# A nanobody against a Pam3 gp18-like baseplate plug protein

The starting design was a 123-residue nanobody with no dependable placement on its target, a cyanophage baseplate Pam3 plug gp18 domain-containing protein from Acetobacteraceae. All structures and binding effects here came from computation rather than measurement.

Target sequence: MIQIPLIPTPSQTMNVVLNQQSYRLDLYQRSTGLYLNLWRNSAMIVSGALCQNKNPIIHASYLGIGGDLLFIDTLGNDDPRYDGLGSRFILVFIAAGEKQ

Starting nanobody: QVQLQESGGGLVQAGDSLRLSCAASGRTSSNLIMGWFRQAPGKEREFVAASFQNPTVKDSVKGRFTISRNNAKNTVYLQMNSLKPEDTAVYYCVARDLDPVSGGNAFTRKPYWGQGTQVTVSS

Backbone model:
């Protein structure tokens, strides 16, 4: 399990290394929730996924990643919001075959 | 198995500062996350701050409230500056042990809650 560092802002973009491959991750807050894009090179492999507590983000969208991304509310059971990112709401990568 | 003890609440004037403390005792690990929620009369309990990896505070109190932690004492502090009447609430310490000791599913454990400490800000 790898924890992805986040900052508590309404919008952020970062490069992340997942399973030894580089991706670009966008997070952006809307009135309806926190949304995520994931890019591999120039290809958007996840587009506008609603981030939910304990709900896998990638699922079957891109099997080459070898795992999935998951938000965890560490202090409650709510879906993530930007002002709790990095401490209350953490983003983790769980490799395929890891128990969760 | 984790006991939380809050302190530092009270009655203050608008513009004053207060420092809340919460000490965790019992069976804790190095992966104990700690934070603060508050509940104003007639409102839902709302997140205030958390101290894990990067300390964060709710956006509406950013710049006024600061969270810090003494890991050796398993104690988290909430420094509240420039207090306003709308900060009046019961402040609850919350903690969750993320140690996977119980079968690698630490994220399914329920959080521990303190008894709360009253903060009242008069105008």
């Amino acid at each position: 399990m790898i924890q992805i560092p986040l900052i508590p802002t309404p919008s952020q973009t970062m490069n992340v290394v997942l399973n030894q491959q580089s991706y670009r991750l966008d997070l952006y807050q809307r009135s309806t929730g926190l949304y995520l894009n994931l890019w591999r090179n120039s290809a958007m492999i996840v587009s506008g996924a609603l981030c939910q507590n304990k709900n896998p983000i990638i699922h079957a969208s891109y099997l080459g990643i070898g795992g999935d991304l998951l938000f965890i509310d560490t202090l409650g059971n709510d879906d993530p919001r930007y002002d709790g990112l990095g401490s209350r709401f953490i983003l983790v990568f769980i490799a395929a075959g890891e128990k969760q | 198995q984790v006991q939380l003890q809050e302190s530092g609440g009270g009655l203050v004037q608008a513009g004053d500062s207060l420092r809340l403390s919460c000490a965790a005792s019992g069976r804790t690990s190095s992966n104990l996350i700690m934070g603060w929620f508050r509940q104003a009369p007639g409102k839902e309990r709302e997140f205030v701050a958390a101290s894990f990896q990067n300390p964060t505070v709710k956006d509406s109190v950013k710049g006024r409230f600061t969270i810090s932690r003494n890991n050796a004492k398993n104690t988290v502090y909430l420094q509240m500056n420039s207090l306003k009447p709308e900060d009046t609430a019961v402040y609850y310490c919350v903690a969750r042990d993320l140690d996977p000791v119980s079968g690698g599913n630490a994220f399914t454990r329920k959080p521990y809650w303190g008894q709360g400490t009253q903060v009242t800000v008069s105008s």

Numbering runs sequentially along each chain, without an antibody scheme. Every substitution was made in the nanobody, and each trial was compared with the template, the best design up to that point.

## Across the three CDRs

For I33D/N54L, the model expected binding to fall. The first trial put a charge in place of a hydrophobic CDR1 side chain and removed an amide from CDR2. Neither template nor variant docked reliably, so no contact explained the loss.

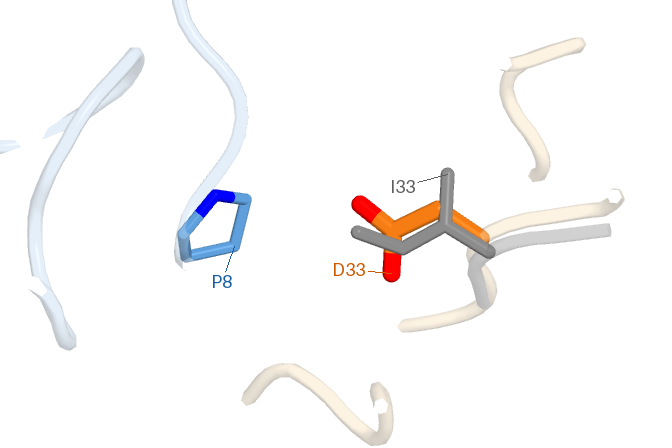
I33D near target P8, with the old binder laid onto the new pose; old side chains are gray, new ones orange and target residues blue. In every panel, a dashed line is a polar contact in that particular model; the description keeps to bonds found in a majority of the models.

With A50W/V94M applied, predicted binding went down. Both substitutions added bulk, in CDR2 and at the start of CDR3, but without a settled pose crowding was only a guess.

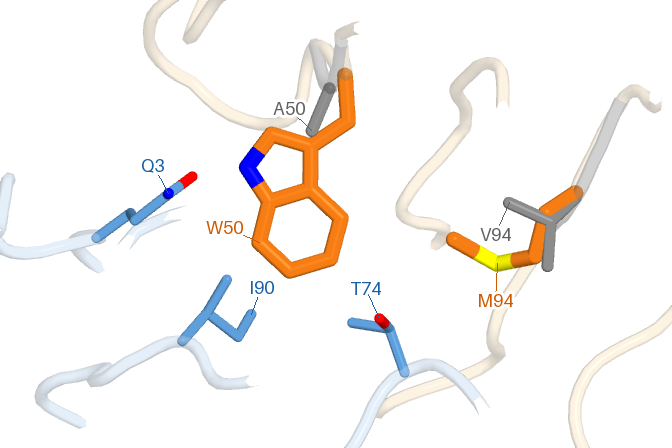
A50W/V94M near target Q3, T74 and I90, with the old binder laid onto the new pose.

The F52W/F107I variant, set against the template, was a weaker binder in the model. It enlarged a CDR2 ring and made a CDR3 ring aliphatic, and its placement stayed uncertain.

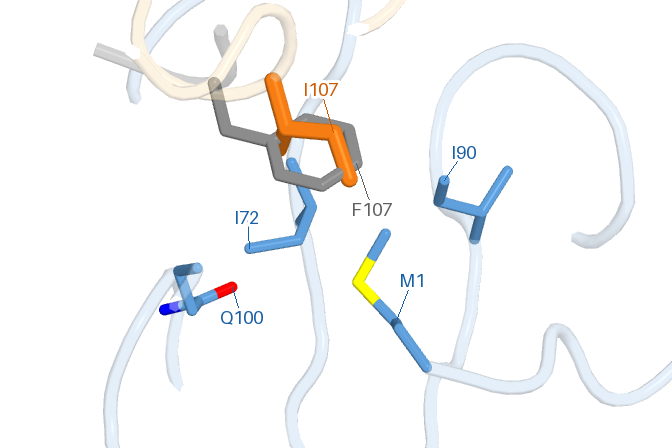
F107I with target M1, I72, I90 and Q100.

Owing to A50L/R96E, the modelled complex weakened. A larger CDR2 side chain came with a charge reversal in CDR3, and there were no trustworthy contacts to separate their effects.

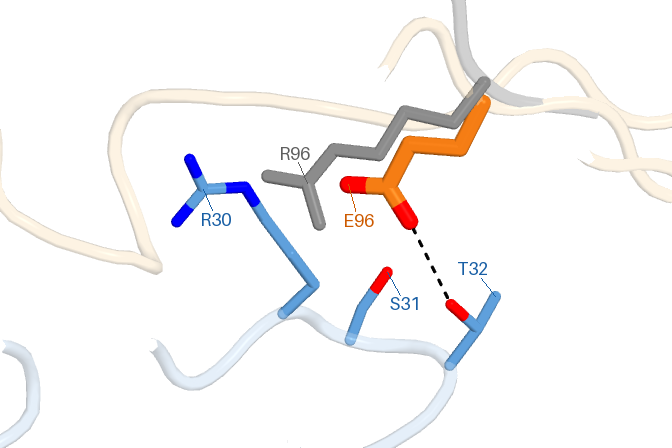
R96E near target R30, S31 and T32, with the old binder laid onto the new pose.

Q53N/F107S, built from the same template, was also predicted to be the weaker binder. It shortened a CDR2 amide and traded the CDR3 ring for a small hydroxyl, again without settling on the target.

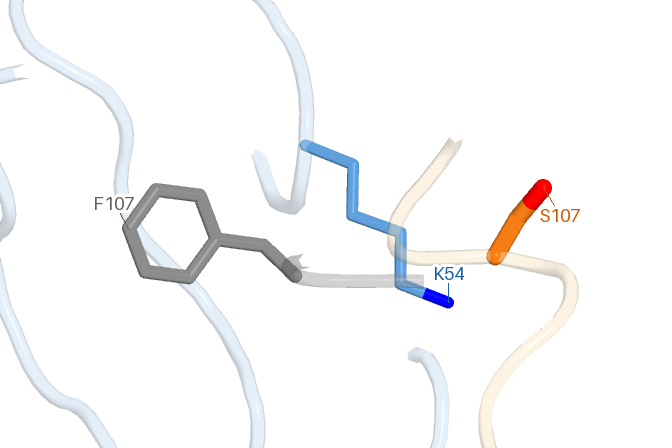
F107S near target K54, with the old binder laid onto the new pose.

For N105G, the model expected binding to hold. Removing this CDR3 side chain left the pose unresolved, and the starting design remained the template.

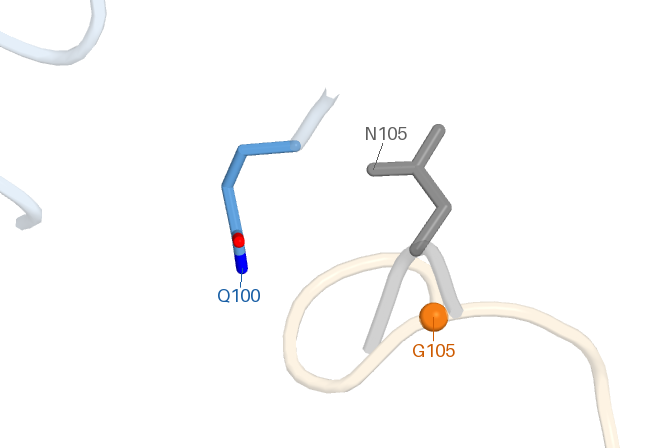
N105G with target Q100.

When G35F/D59R was applied, predicted binding dropped. A ring replaced a CDR1 glycine and a CDR2 acid became basic. The docking was too uncertain to implicate either.

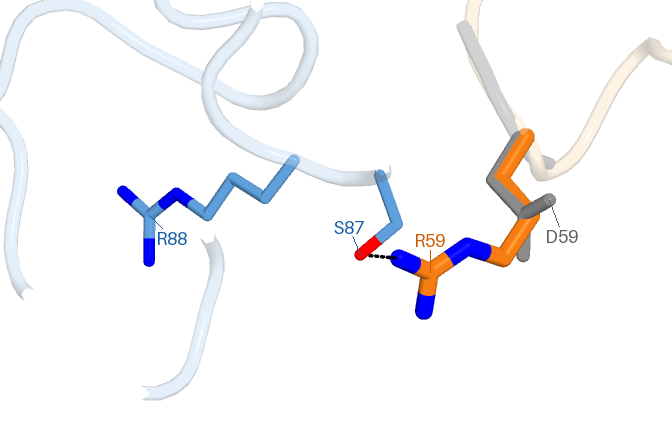
D59R near target S87 and R88, with the old binder laid onto the new pose.

Against the template, Q53A/N54D/F107Y was computed to be a weaker binder. It trimmed one CDR2 side chain, charged its neighbour and added a hydroxyl in CDR3, with no reliable interface to interpret.

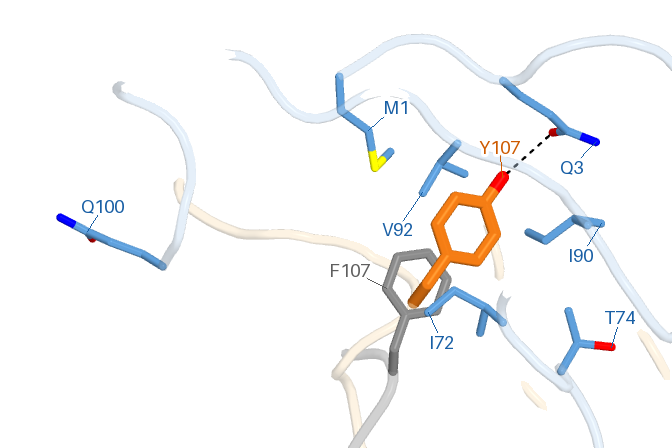
F107Y with target M1, Q3, I72, T74, I90, V92 and Q100.

Owing to R109S, the predicted complex strengthened, and this variant became the template. The nanobody now took up a definable pose, although S109, late in CDR3, made no lasting contact with the target. The benefit was presumably indirect, perhaps through the loop's shape or the removal of a positive charge.

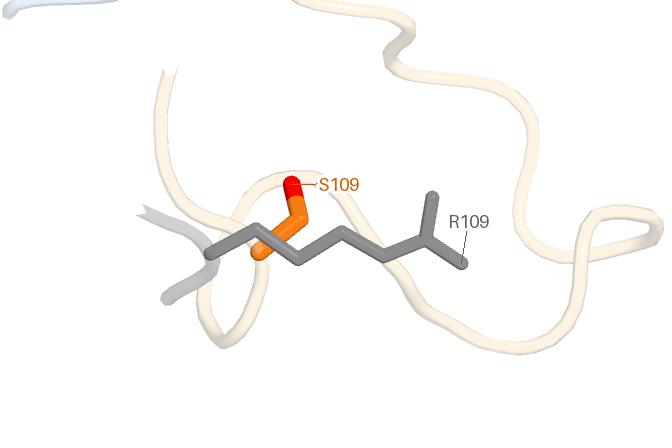
R109S, with no target residue close enough to be drawn.

## CDR2 and its neighbours

N54T/T56Y/A106I was built on that template and was predicted to be by far the stronger binder, so all three substitutions were carried forward. Binder N54 had hydrogen-bonded to the backbone of target L6. T54 instead lay against target P8, hydrogen-bonded to the backbone of target L85 and G86, and paired its own main chain with G86. Binder T56 had touched target P8 and G84 and hydrogen-bonded to S87, whereas the Y56 ring spread over target D83, G84, R88 and F89. In CDR3, position 106 shifted its contact from target I72 to M1.

Elsewhere, binder Q53 gained a main-chain hydrogen bond with target G86, binder D59 exchanged a hydrogen bond to target Y82 for a salt bridge with R81, and binder L98 met target I90 as F52 left it. A small hydroxyl and a broad ring plausibly suited this glycine-containing stretch with its accessible backbone, but no substitution was isolated.

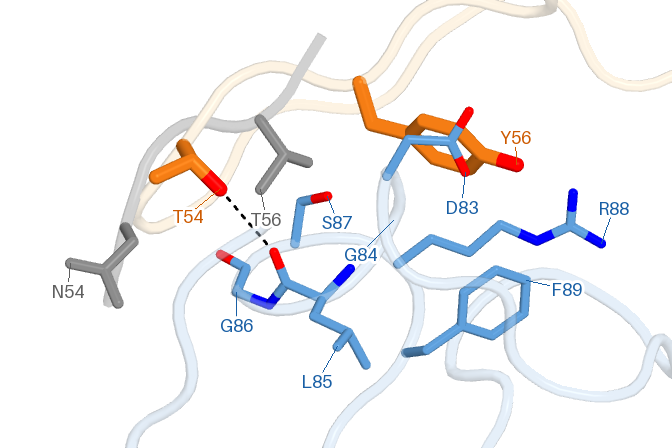
T56Y and N54T with target residues D83 through F89.

For F52T/P55N, the model expected binding to fall sharply. Binder T52 still touched target S87, as the phenylalanine had, and N55 lost only the proline's glancing contact with target D83. The larger changes were next door: binder Q53 lost its main-chain bond to target G86, and T54 lost target P8 and its bond to L85. The ring, the proline or both probably held CDR2 in shape.

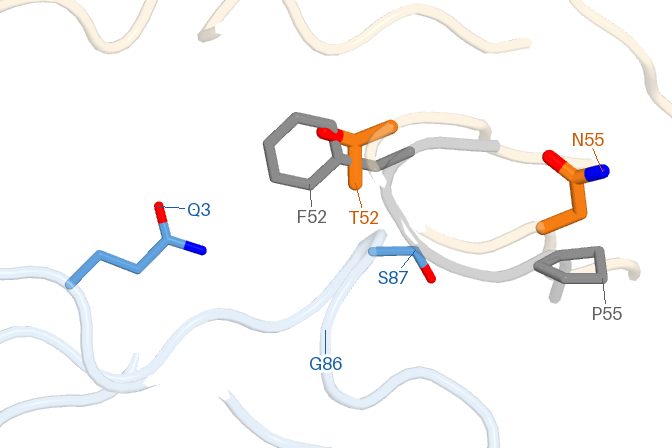
F52T/P55N with target Q3, G86 and S87.

With Q53A/Y56T/F107L applied, predicted binding went far down. Binder A53 merely grazed target Q3 and G86, without the main-chain bond. T56 reached only target G84 and S87, giving up the tyrosine's wider footprint. Binder F107 had lain against target M1, L70, I72, I94 and Q100, while L107 kept I72 and gained a backbone hydrogen bond to target K54.

Binder A50 picked up contacts with target S87 and R88, but F52 lost S87 and T54 lost its bonds to the L85 and G86 backbone. That pattern suggested a disturbed CDR2 as the main cost.

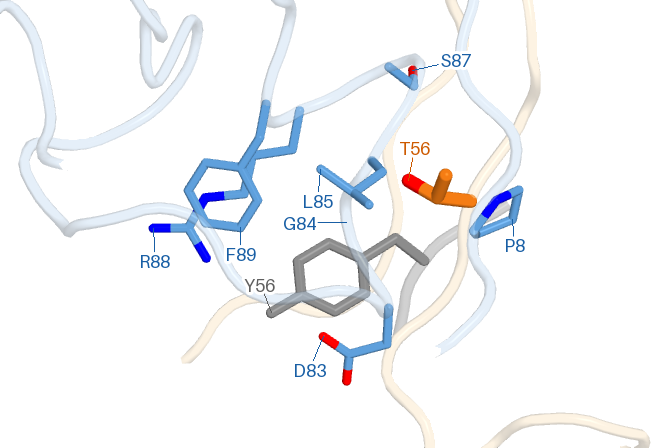
Y56T with target P8, D83, G84, L85, S87, R88 and F89.

The A50N/F52S/R96Y variant was a much weaker predicted binder than the template and no longer docked reliably. Binder A50 had brushed target L75, S87 and R88, and F52 had rested on S87. In CDR3, R96 had lain along target T74 and hydrogen-bonded to its backbone, a reach that a rigid tyrosine might not reproduce. Any of the three could have mattered.

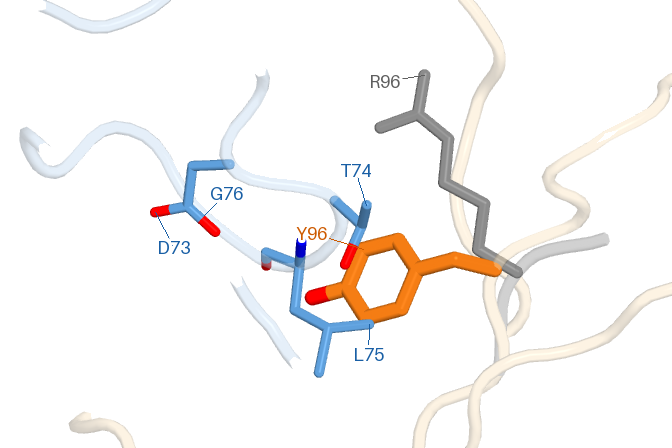
R96Y near target D73, T74, L75 and G76, with the variant laid onto the earlier design's pose.

## The faces of CDR1, CDR2 and CDR3

Owing to I33V/P100L, the modelled complex strengthened, and both substitutions entered the template. Binder V33 kept the isoleucine's contacts with target T74 and L75 but no longer reached S87. Position 100 in CDR3 had no persistent contact as either proline or leucine. Binder A50 settled against target R88, and F107 against target K54. A smaller side chain at 33 or a freer CDR3 may have eased the fit, though the contacts did not decide between them.

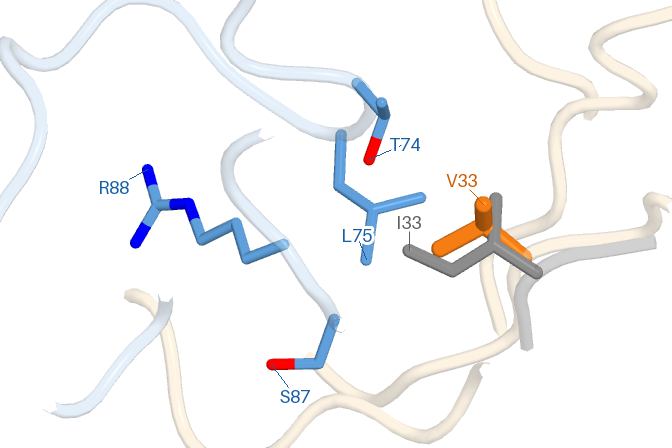
I33V with target T74, L75, S87 and R88.

F52Y/F107L, built from the updated template, was predicted to be the stronger binder and was carried forward. Binder Y52 kept the phenylalanine's packing on target G86, S87 and I90 and added a hydrogen bond to target Q3, as a hydroxyl on the ring's tip allows. Binder L107 gave up target L70 and I94, stayed against K54, and gained a backbone hydrogen bond to it along with contact to Q100.

F107L had now appeared in both a large loss and a gain. This supported CDR2 as the source of that earlier loss, without showing that leucine itself helped.

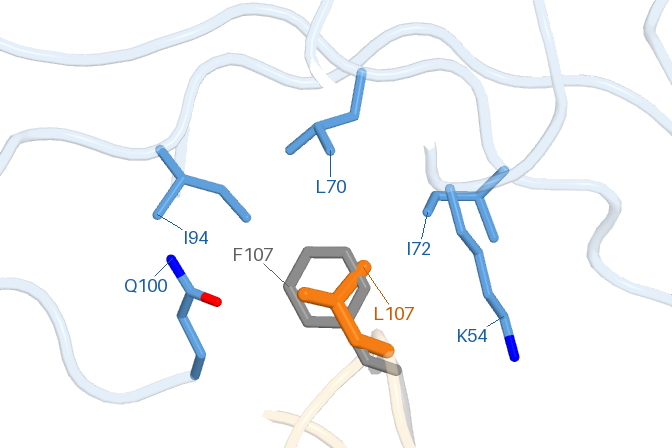
F107L with target K54, L70, I72, I94 and Q100.

For D59L/R96I/N105R, the model expected a steep fall in binding, and the pose became unreliable. Binder D59 had formed a salt bridge with target R81, despite lying near the like charge of target D83. R96 had bonded to the backbone of target T74, and N105 had touched target Q100. Leucine and isoleucine side chains can supply neither the salt bridge nor the hydrogen bond, a likely explanation, although the new arginine could also have contributed.

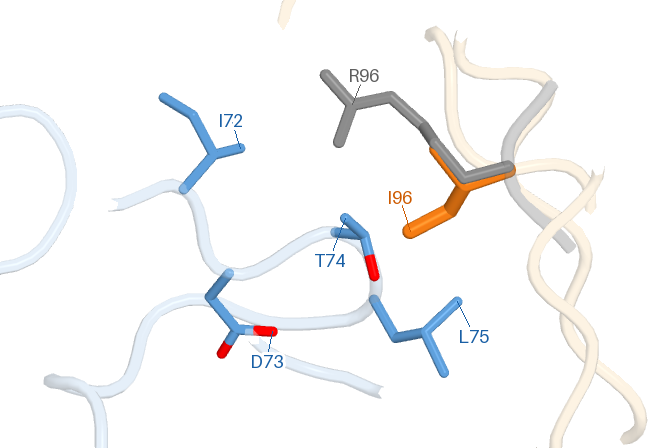
R96I near target I72, D73, T74 and L75, with the variant laid onto the earlier design's pose.

When Y52R/Y56P was applied, predicted binding dropped steeply and a dependable pose was again lost. Both CDR2 tyrosines had covered the target's D83 to I90 stretch, with Y52 also bonding to target Q3. Arginine brought positive charge toward a region containing target R88, while proline offered little surface and constrained the backbone. Either might have unseated the loop.

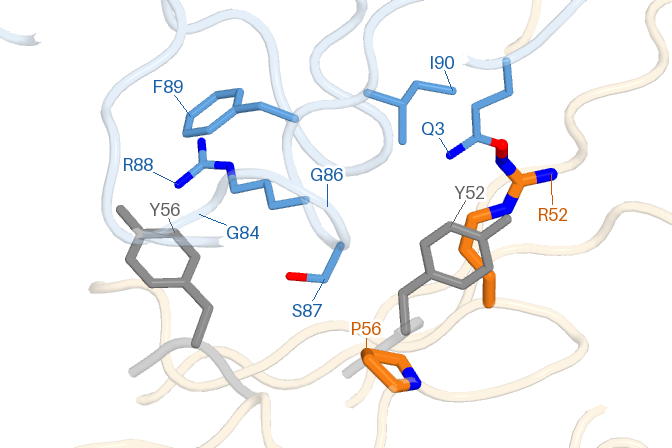
Y52R/Y56P with target Q3, G84, G86, S87, R88, F89 and I90.

The N105S variant, set against the template, was an essentially equivalent binder in the model and was not kept. Serine lost the asparagine's contact with target Q100, which suggested that this contact contributed little.

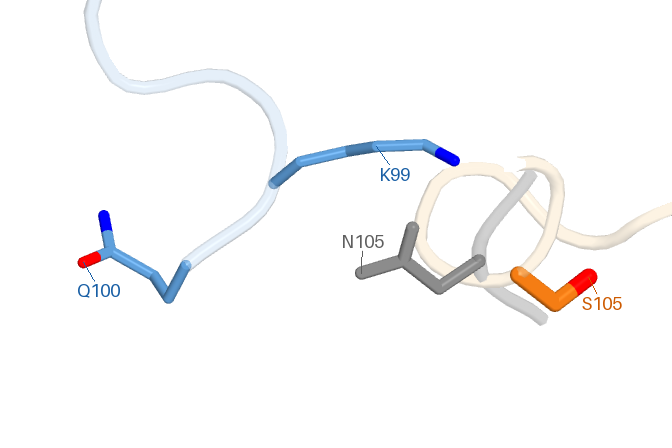
N105S with target K99 and Q100.

## The interface as a whole

The best design carried I33V/F52Y/N54T/T56Y/P100L/A106I/F107L/R109S. It had a confidently modelled interface and was predicted to bind far better than the start.

Final nanobody: QVQLQESGGGLVQAGDSLRLSCAASGRTSSNLVMGWFRQAPGKEREFVAASYQTPYVKDSVKGRFTISRNNAKNTVYLQMNSLKPEDTAVYYCVARDLDLVSGGNILTSKPYWGQGTQVTVSS

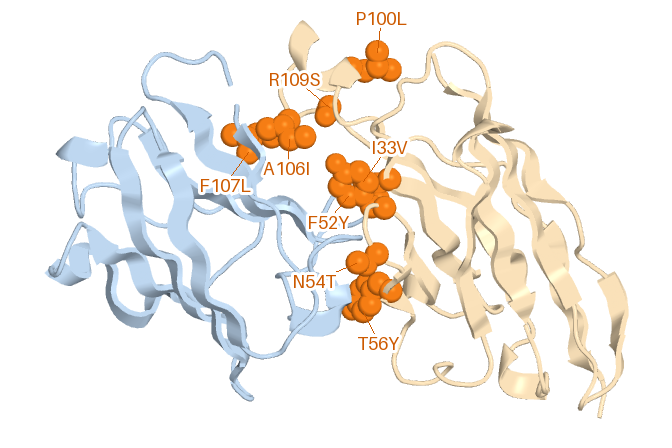
The whole final complex, with the target pale blue, the binder pale orange and side chains that differ from the start as orange spheres.

The predictions favored a CDR2 fitted closely to target D83 through I90. In the binder, that meant tyrosines at 52 and 56 for broad packing, Q53 and T54 for hydrogen bonds to the target backbone, a retained P55, and an acid at 59 facing target R81.

Around target T74 and L75, they favored compact hydrophobic side chains at binder 33 and 94, supported by framework F37, with R96 reaching the T74 backbone. Binder A50 and framework F47 lay against target R88. Aliphatic residues at binder 98, 106 and 107 covered target I90, M1, I72, K54 and Q100. Serine was preferred to arginine at binder 109, while 105 tolerated small replacements.

The predictions disfavored variants that removed the CDR2 rings, replaced D59 or R96, or enlarged A50. Each of those changes came with other substitutions, so their individual costs remained inferences.